The target is a DUF3768 domain-containing protein from an uncultured Tateyamaria species.

Target sequence: MPDKATQIIQDANDRFRRGEPGILGQIVLTLGIAGTLEETGGAPLDVIAIVQAFDTFTEDDGPYGTHEFGSFQFAGEACFWKIDLYDNRLECGSPEATDLSKTTRVLTIMLASEY

Starting nanobody, numbered sequentially along the chain: DVQLVESGGGLVQPGGSLRLSCAASGRISSNNGMGWFRQAPGKEREFVVAIIGGRTIRDAVSLEGRFTISRDNAKNTVYLQINSLRPEDTAVYYCASLSNVIYNGGRLRYVPEYWGQGTLVTVSS

Here is the predicted structure of the unmutated complex.
């Protein structure tokens, strides 16, 4: 079983990825994803909804079980998403990853070729 | 680093057209994203249009399709065609390389990495 800190971080990551309110963060789409959306006539919510619904975590997706990374398919392209935990100025890693008030999350969605 | 040099600005009459150029030097990322921004007097710099990989990405409906971006890879140059010019289009126009896109509240915001020096477009009354 993951320890308490891991469970806290995992829960916050899942809630943020699913778009629940109350978790500081932002969503970043790479230029590769933006280009794919334009090519297919899709909207940003098309790819974001896939990431929101993601539930197929494996040990290869993260070394500590925090639900911080995943792979998926979109528009025939291999893609990744990841969550990075920063301080509230987006300058350094979070000073305390279990403290939501001191942590700002960045969910990045990218083509696998951009990783 | 990438250097971007805009040209083609000048004084034009309302209803006219103008083509701006942006010559790039140095290495551009494999994502190959470029955009045009503008800054009117007393206002903040705003996004106009972008091209990613060869596909045009446009800003909000307020620009009414009057701004068209294109790319000539052989010359490493990006163009902005401005049609049906209005006095409100008077601004310094900047070319920028792009790094990523932030999604916020249903809107996309293109993030510039390197900027050109700007070229002034003045639309007379």
């Amino acid at each position: 079983m993951p320890d308490k800190a891991t469970q806290i971080i995992q829960d916050a990551n899942d809630r943020f990825r699913r778009g629940e309110p109350g978790i500081l963060g932002q969503i970043v789409l790479t230029l590769g994803i933006a280009g794919t959306l334009e090519e297919t006539g899709g909207a940003p919510l098309d790819v974001i909804a896939i990431v929101q619904a993601f539930d197929t975590f494996t040990e290869d997706d993260g070394p500590y079980g925090t639900h911080e990374f995943g792979s998926f398919q979109f528009a025939g392209e291999a893609c990744f998403w990841k969550i990075d935990l920063y301080d509230n100025r987006l300058e350094c890693g979070s000073p305390e990853a279990t403290d939501l008030s001191k942590t700002t999350r960045v969910l990045t969605i990218m083509l696998a070729s951009e990783y | 680093d990438v250097q971007l040099v805009e040209s083609g600005g000048g004084l034009v009459q309302p209803g006219g057209s103008l083509r701006l150029s942006c010559a790039a030097s140095g290495r551009i990322s494999s994502n190959n994203g470029m955009g045009w921004f503008r800054q009117a007097p007393g206002k903040e710099r705003e996004f106009v249009v972008a091209i990613i990989g060869g596909r045009t990405i446009r800003d909000a409906v307020s620009l009414e399709g009057r701004f068209t971006i294109s790319r000539d890879n052989a010359k490493n140059t990006v163009y902005l065609q401005i049609n049906s010019l209005r006095p409100e289009d008077t601004a310094v126009y900047y070319c920028a390389s792009l790094s990523n896109v932030i999604y916020n509240g249903g809107r996309l915001r293109y993030v510039p990495e390197y900027w050109g020096q700007g070229t002034l477009v003045t639309v007379s009354s």

All structures and effects described here are computed predictions of the binding interface, not measurements.

## Mutant 1: L98I + S99G

In the binder's CDR3, L98 packs against the target's helical residue L31, which S99 only grazes. Assessed against the target, L98I + S99G shows a predicted loss in affinity, with no reliable pose. Isoleucine branches closer to the backbone and glycine adds flexibility; either could unsettle the loop. The parent sequence stays.

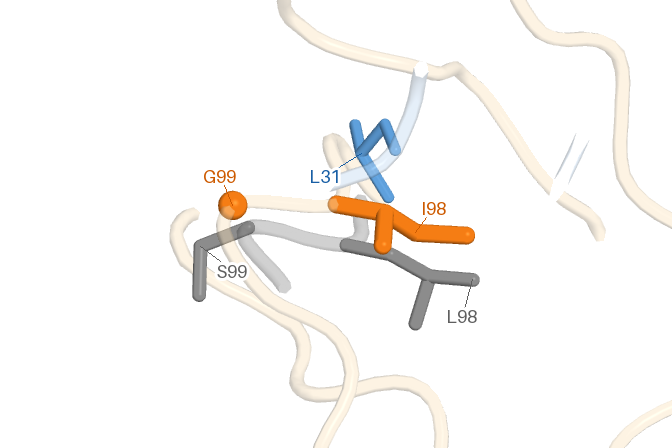
L98I + S99G beside target L31, with old side chains in gray, new ones in orange and the target in blue. Only one of the repeated predictions is pictured each time, with dashes for its possible hydrogen bonds; the text goes by what most predictions agree on, which may be fewer bonds.

## Mutant 2: V101F + I102L

Binder V101 rests on target L29 and shares a backbone hydrogen bond with it, while I102 brushes the target strand Q26–V28. On this prediction, V101F + I102L would make binding much weaker. The complex has no dependable pose. An aromatic ring may crowd the backbone pairing, though the two mutations cannot be separated.

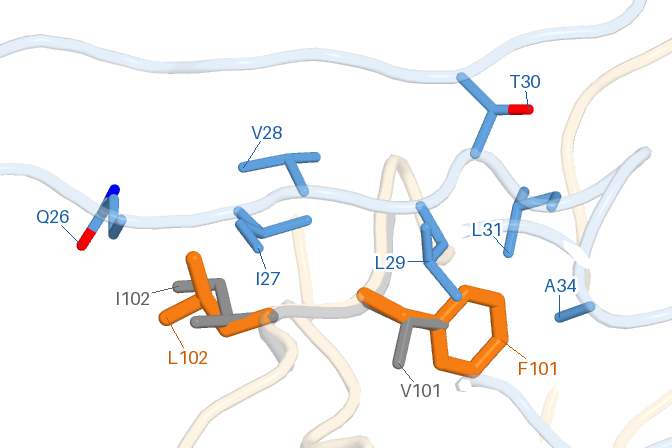
V101F + I102L with target residues Q26 to L31 and A34.

## Mutant 3: L98R

This mutant changes only the CDR3 leucine that lies against target L31. L98R is predicted to perform far worse than the parent sequence, and its placement is uncertain. A long, charged side chain is probably a poor partner for this nonpolar spot.

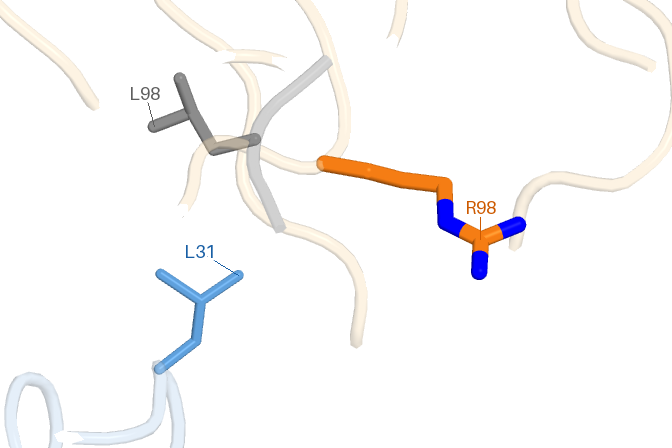
L98R, laid onto the parent's pose, near target L31.

## Mutant 4: V101D

Aspartate replaces the valine that meets target L29 through both packing and a backbone bond. The model has V101D binding the target far less well, without a convincing pose. Burying a carboxylate beside leucine would strip away its water and offer no compensating charge.

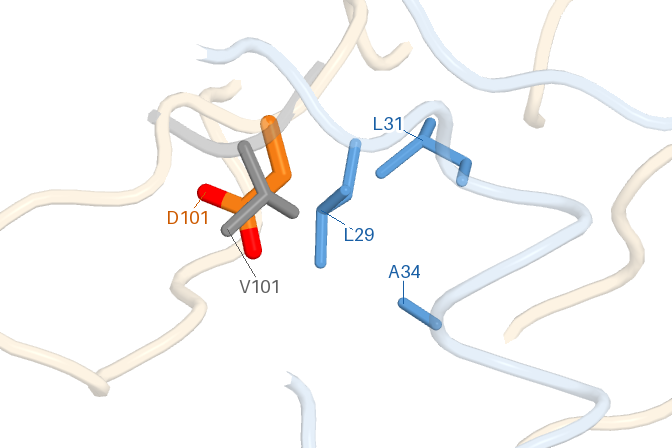
V101D near target L29, L31 and A34.

## Mutant 5: N100L

CDR3 residue N100 sits against V28 on the target strand. Swapping in leucine is expected to leave a much weaker binder, and no trustworthy pose emerges. Leucine looks a natural partner for valine, but asparagine's polar amide or backbone preferences may help shape the loop.

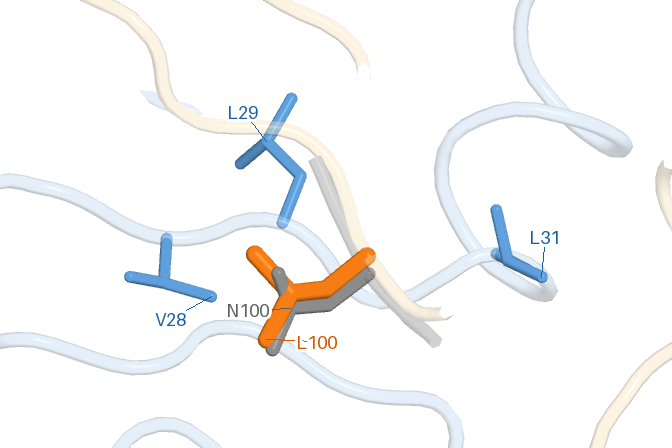
N100L near target V28, L29 and L31.

## Mutant 6: R55G + Y103F

In CDR2, R55 forms a salt bridge with target E39. In CDR3, Y103 makes a backbone hydrogen bond with target I27 and nestles against I27, P44 and I48. The computed result for R55G + Y103F is a loss in affinity.

F103 keeps those contacts and adds target L45, but G55 has no steady partner. Binder I52 gains target A34, while binder N31 and L98 lose their packing on target L31, and I57 on target E38. The interface seems to shift, and either mutation could be responsible.

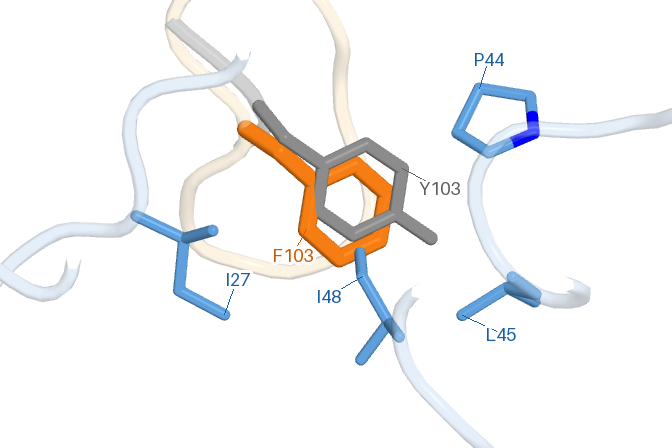
Y103F among target I27, P44, L45 and I48.

## Mutant 7: L98F

Phenylalanine takes the place of the leucine touching target L31. By this prediction, L98F would weaken binding sharply, leaving no credible pose. The ring is hydrophobic too, so the position appears to need leucine's size and shape as well as its nonpolar character.

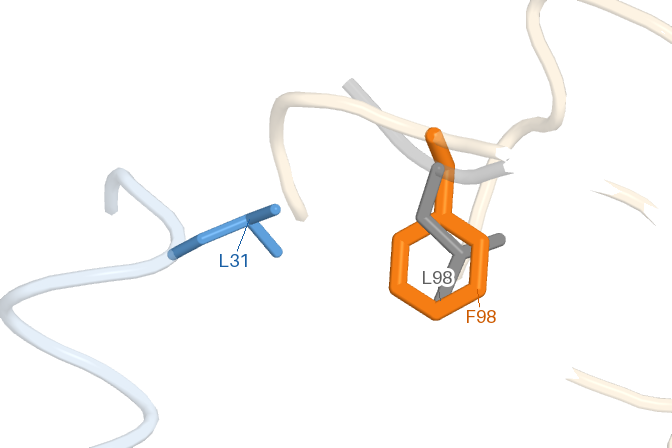
L98F beside target L31.

## Mutant 8: I57A

CDR2 residue I57 leans on E38 in a target helix. I57A is modelled as outperforming the parent sequence and becomes the new parent. A57 only skims E38, and binder I52 no longer packs against target L31. Lost contacts do not explain a gain, but removing nonpolar bulk beside a charged glutamate may let CDR2 settle more comfortably.

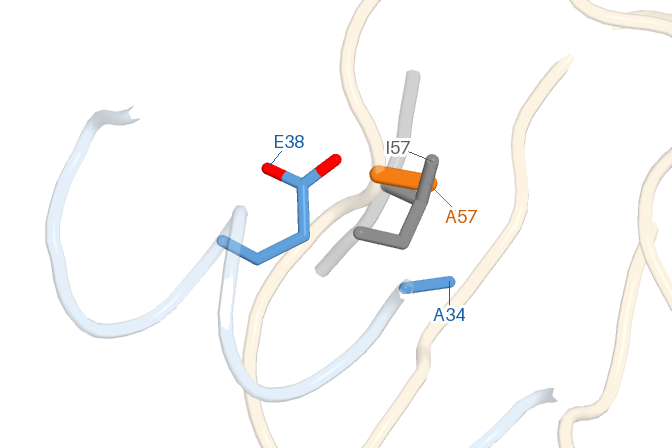
I57A near target A34 and E38.

## Mutant 9: S99I + N100L

Binder S99 lightly touches target L31, and N100 lies against target V28. Together, these mutations are predicted to make the nanobody bind far worse, with no reliable pose. N100L was already damaging alone, and isoleucine at 99 does not rescue it.

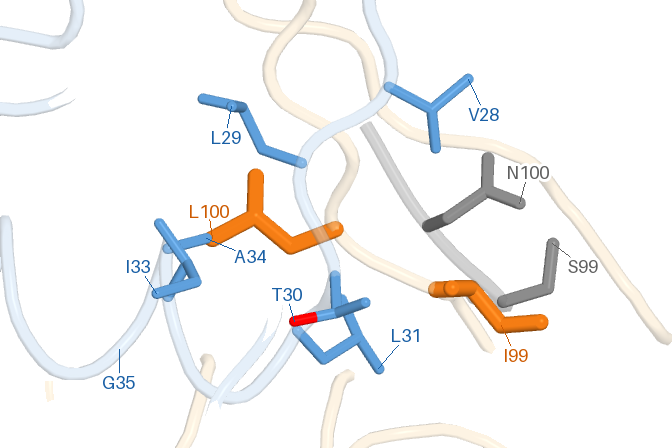
S99I + N100L, laid onto the parent's pose, near target V28, L29, T30 and L31.

## Mutant 10: V101M

In the current parent, V101 holds target L29 through its backbone hydrogen bond. Putting in methionine is expected to give a weaker binder. M101 keeps the bond and packs against target L29 and A34, but binder Y103 loses target P44. The longer side chain may nudge the loop out of its best position.

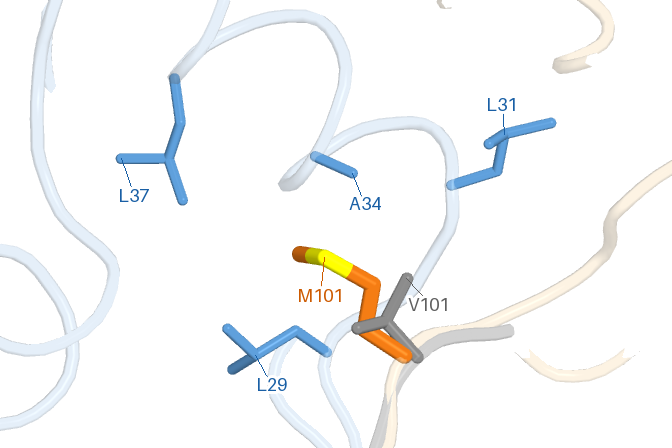
V101M near target L29, L31, A34 and L37.

## Mutant 11: I102Q + Y103I

Binder I102 brushes target Q26–V28, while Y103 bonds to the I27 backbone and contacts I27, P44 and I48. This mutant shows a large predicted loss in affinity. Q102 remains peripheral. I103 touches target I27, L29 and I48, but loses P44 and the backbone bond. That points to the missing aromatic ring, although I102Q may contribute.

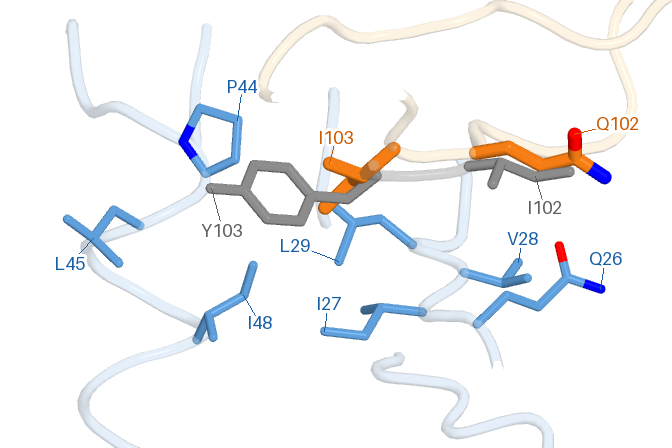
I102Q + Y103I with target Q26 to L29, P44, L45 and I48.

## Mutant 12: Y103F

This mutation removes only the hydroxyl from the tyrosine seated against target I27, P44 and I48. As modelled, Y103F would make binding weaker. F103 retains that packing and the I27 backbone bond, and adds target L45. Tyrosine is preferred, but the contacts do not reveal why.

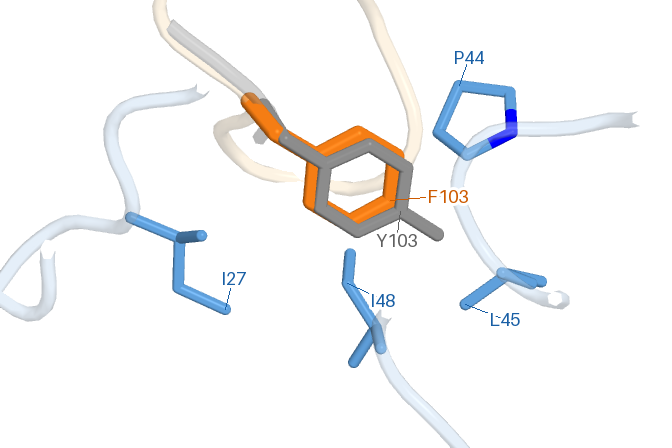
Y103F with target I27, P44, L45 and I48.

## Mutant 13: I52T

In CDR2, I52 now makes only glancing contact with target L31, A34 and G35. I52T is predicted to fare worse than the parent sequence. T52 packs against A34 and gains hydrogen bonds to target E38, while binder R55 loses its packing on E38. The new bonds may not repay the cost of drawing polar groups out of water.

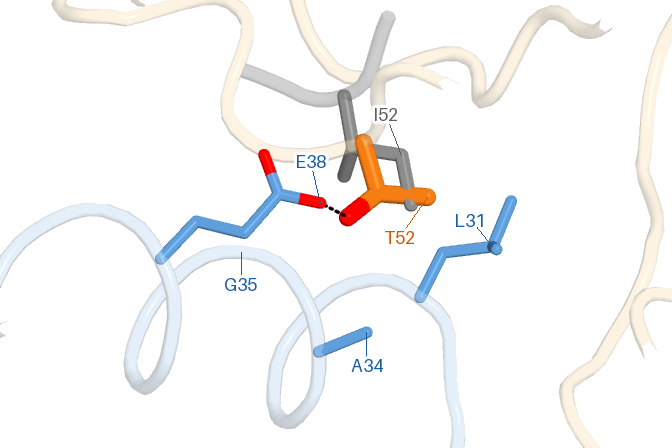
I52T near target L31, A34, G35 and E38.

## Mutant 14: R55S + S99K

In this parent, R55 lies against target E38 without its original salt bridge to E39, and S99 grazes target L31. R55S + S99K is computed to improve binding, and both mutations are carried forward. S55 merely brushes E38 and E39, and K99 barely reaches L31. These contacts neither explain the gain nor show which mutation supplies it, but arginine at 55 appears dispensable here.

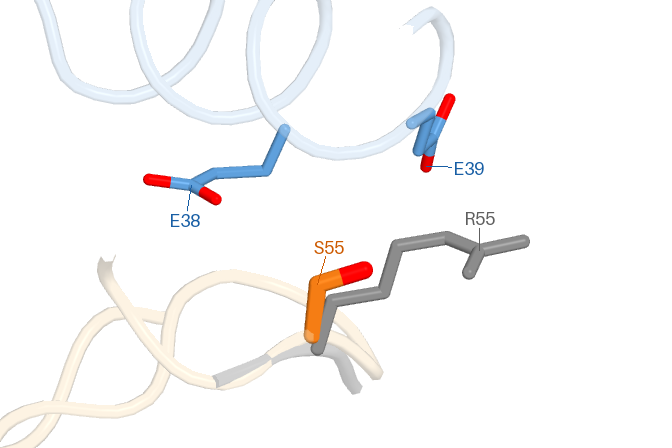
R55S near target E38 and E39.

## Mutant 15: N31H + T56L

Binder N31, in CDR1, just touches target L31, and T56, in CDR2, just touches target E38. Swapping in N31H + T56L is expected to leave about as good a binder, so the parent stays. H31 packs against target L31, G32 and E114 and hydrogen-bonds to E114, while L56 remains marginal. The added contacts bring no evident net benefit.

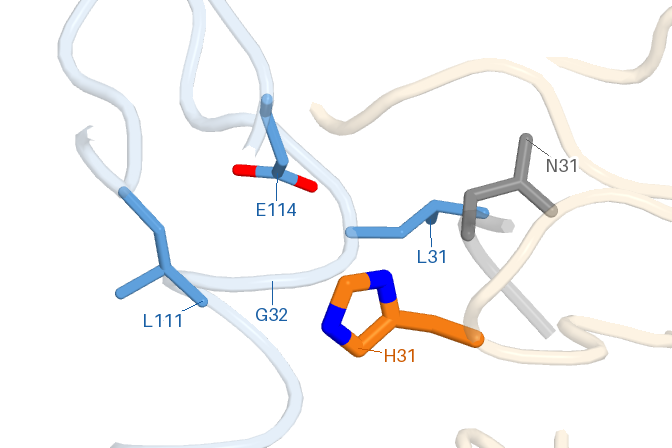
N31H near target L31, G32, L111 and E114.

## Mutant 16: R58N + N100V

Binder R58 forms a salt bridge and a backbone hydrogen bond with target E38, packs against E38 and G41, and bonds to the backbones of L37 and G42. N100 rests on target V28. The prediction for R58N + N100V is a steep loss in affinity.

V100 still touches V28, but N58 has no stable contact. Asparagine lacks arginine's reach and charge, a likely cause, though replacing N100 may also hurt, as it did with leucine.

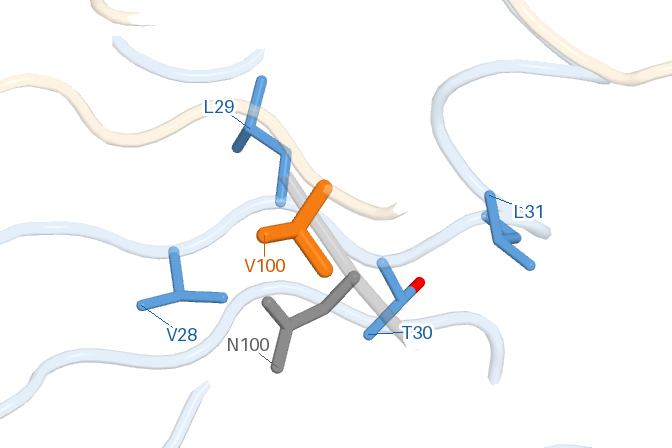
N100V near target V28, L29, T30 and L31.

## Mutant 17: V101A

Alanine shortens the CDR3 residue whose backbone pairs with target L29. On this prediction, V101A would strengthen binding, and it joins the parent sequence. A101 keeps the backbone bond, and binder L108 now packs against L29. A small, uncharged side chain probably lets the loop close in, consistent with the poorer results for aspartate, methionine and the phenylalanine double mutant.

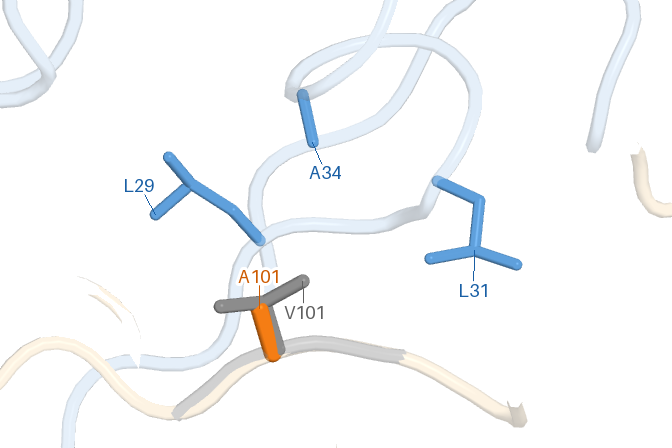
V101A near target L29, L31 and A34.

## Mutant 18: R58N + Y110K

Binder R58 engages target E38, G41 and the G42 backbone, while Y110 in CDR3 packs against target L31. R58N + Y110K is modelled as performing far below the parent sequence. N58 again has no steady partner, K110 leaves L31 and only grazes E38, and binder I52 picks up E38. Losing the salt bridge and losing the aromatic packing could each be costly.

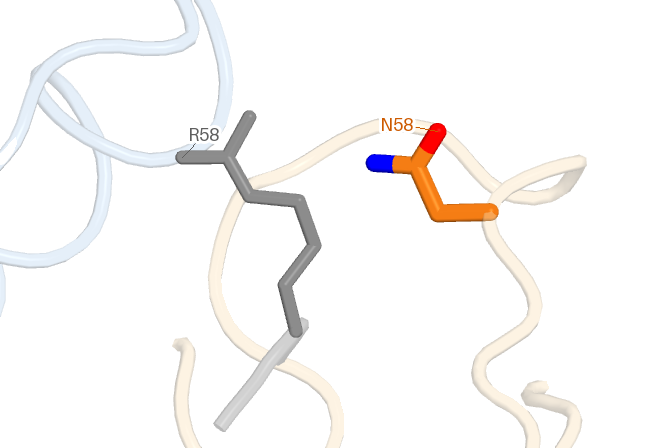
R58N, with the old binder laid onto the new pose and no target residue close enough to be drawn.

## What the target wants

The best design is mutant 17, carrying R55S + I57A + S99K + V101A. It is predicted to bind far better than the starting nanobody, with a confidently modelled interface.

Final sequence: DVQLVESGGGLVQPGGSLRLSCAASGRISSNNGMGWFRQAPGKEREFVVAIIGGSTARDAVSLEGRFTISRDNAKNTVYLQINSLRPEDTAVYYCASLKNAIYNGGRLRYVPEYWGQGTLVTVSS

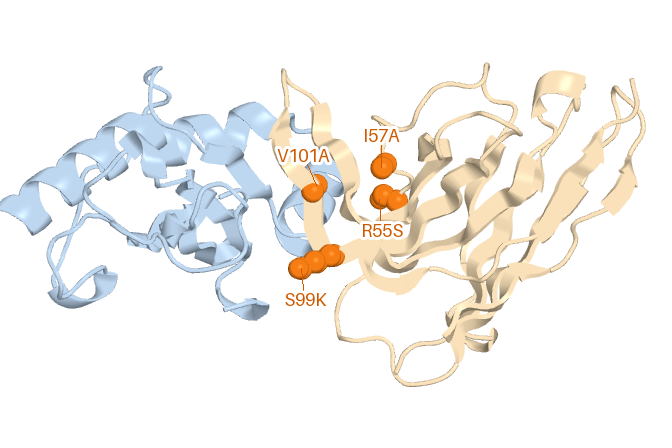
The final complex, with the target in pale blue, the binder in pale orange and side chains that differ from the start as orange spheres.

The predictions favor a CDR3 that pairs with the target strand, through backbone bonds from binder A101 to L29 and Y103 to I27. Position 101 does best small and uncharged. Position 103 prefers tyrosine against target I27, P44 and I48, with binder L108 covering target L29 and P44. Binder N100 is best kept against target V28, and L98 against target L31, which binder N31 and Y110 also touch.

In CDR2, the predictions favor nonpolar I52 against target A34 and G35, and alanine at 57, with serine acceptable at 55. R58 supplies the salt bridge to target E38 and reaches the G41–G42 loop. It appears important, although it was only replaced alongside other mutations.

The models argue against charge or an aromatic ring at 98, leucine at 100, bulk or negative charge at 101, and shortening R58. Extra contacts alone are a poor guide: several mutants add them with no predicted gain, while trimming positions 57 and 101 improves predicted binding.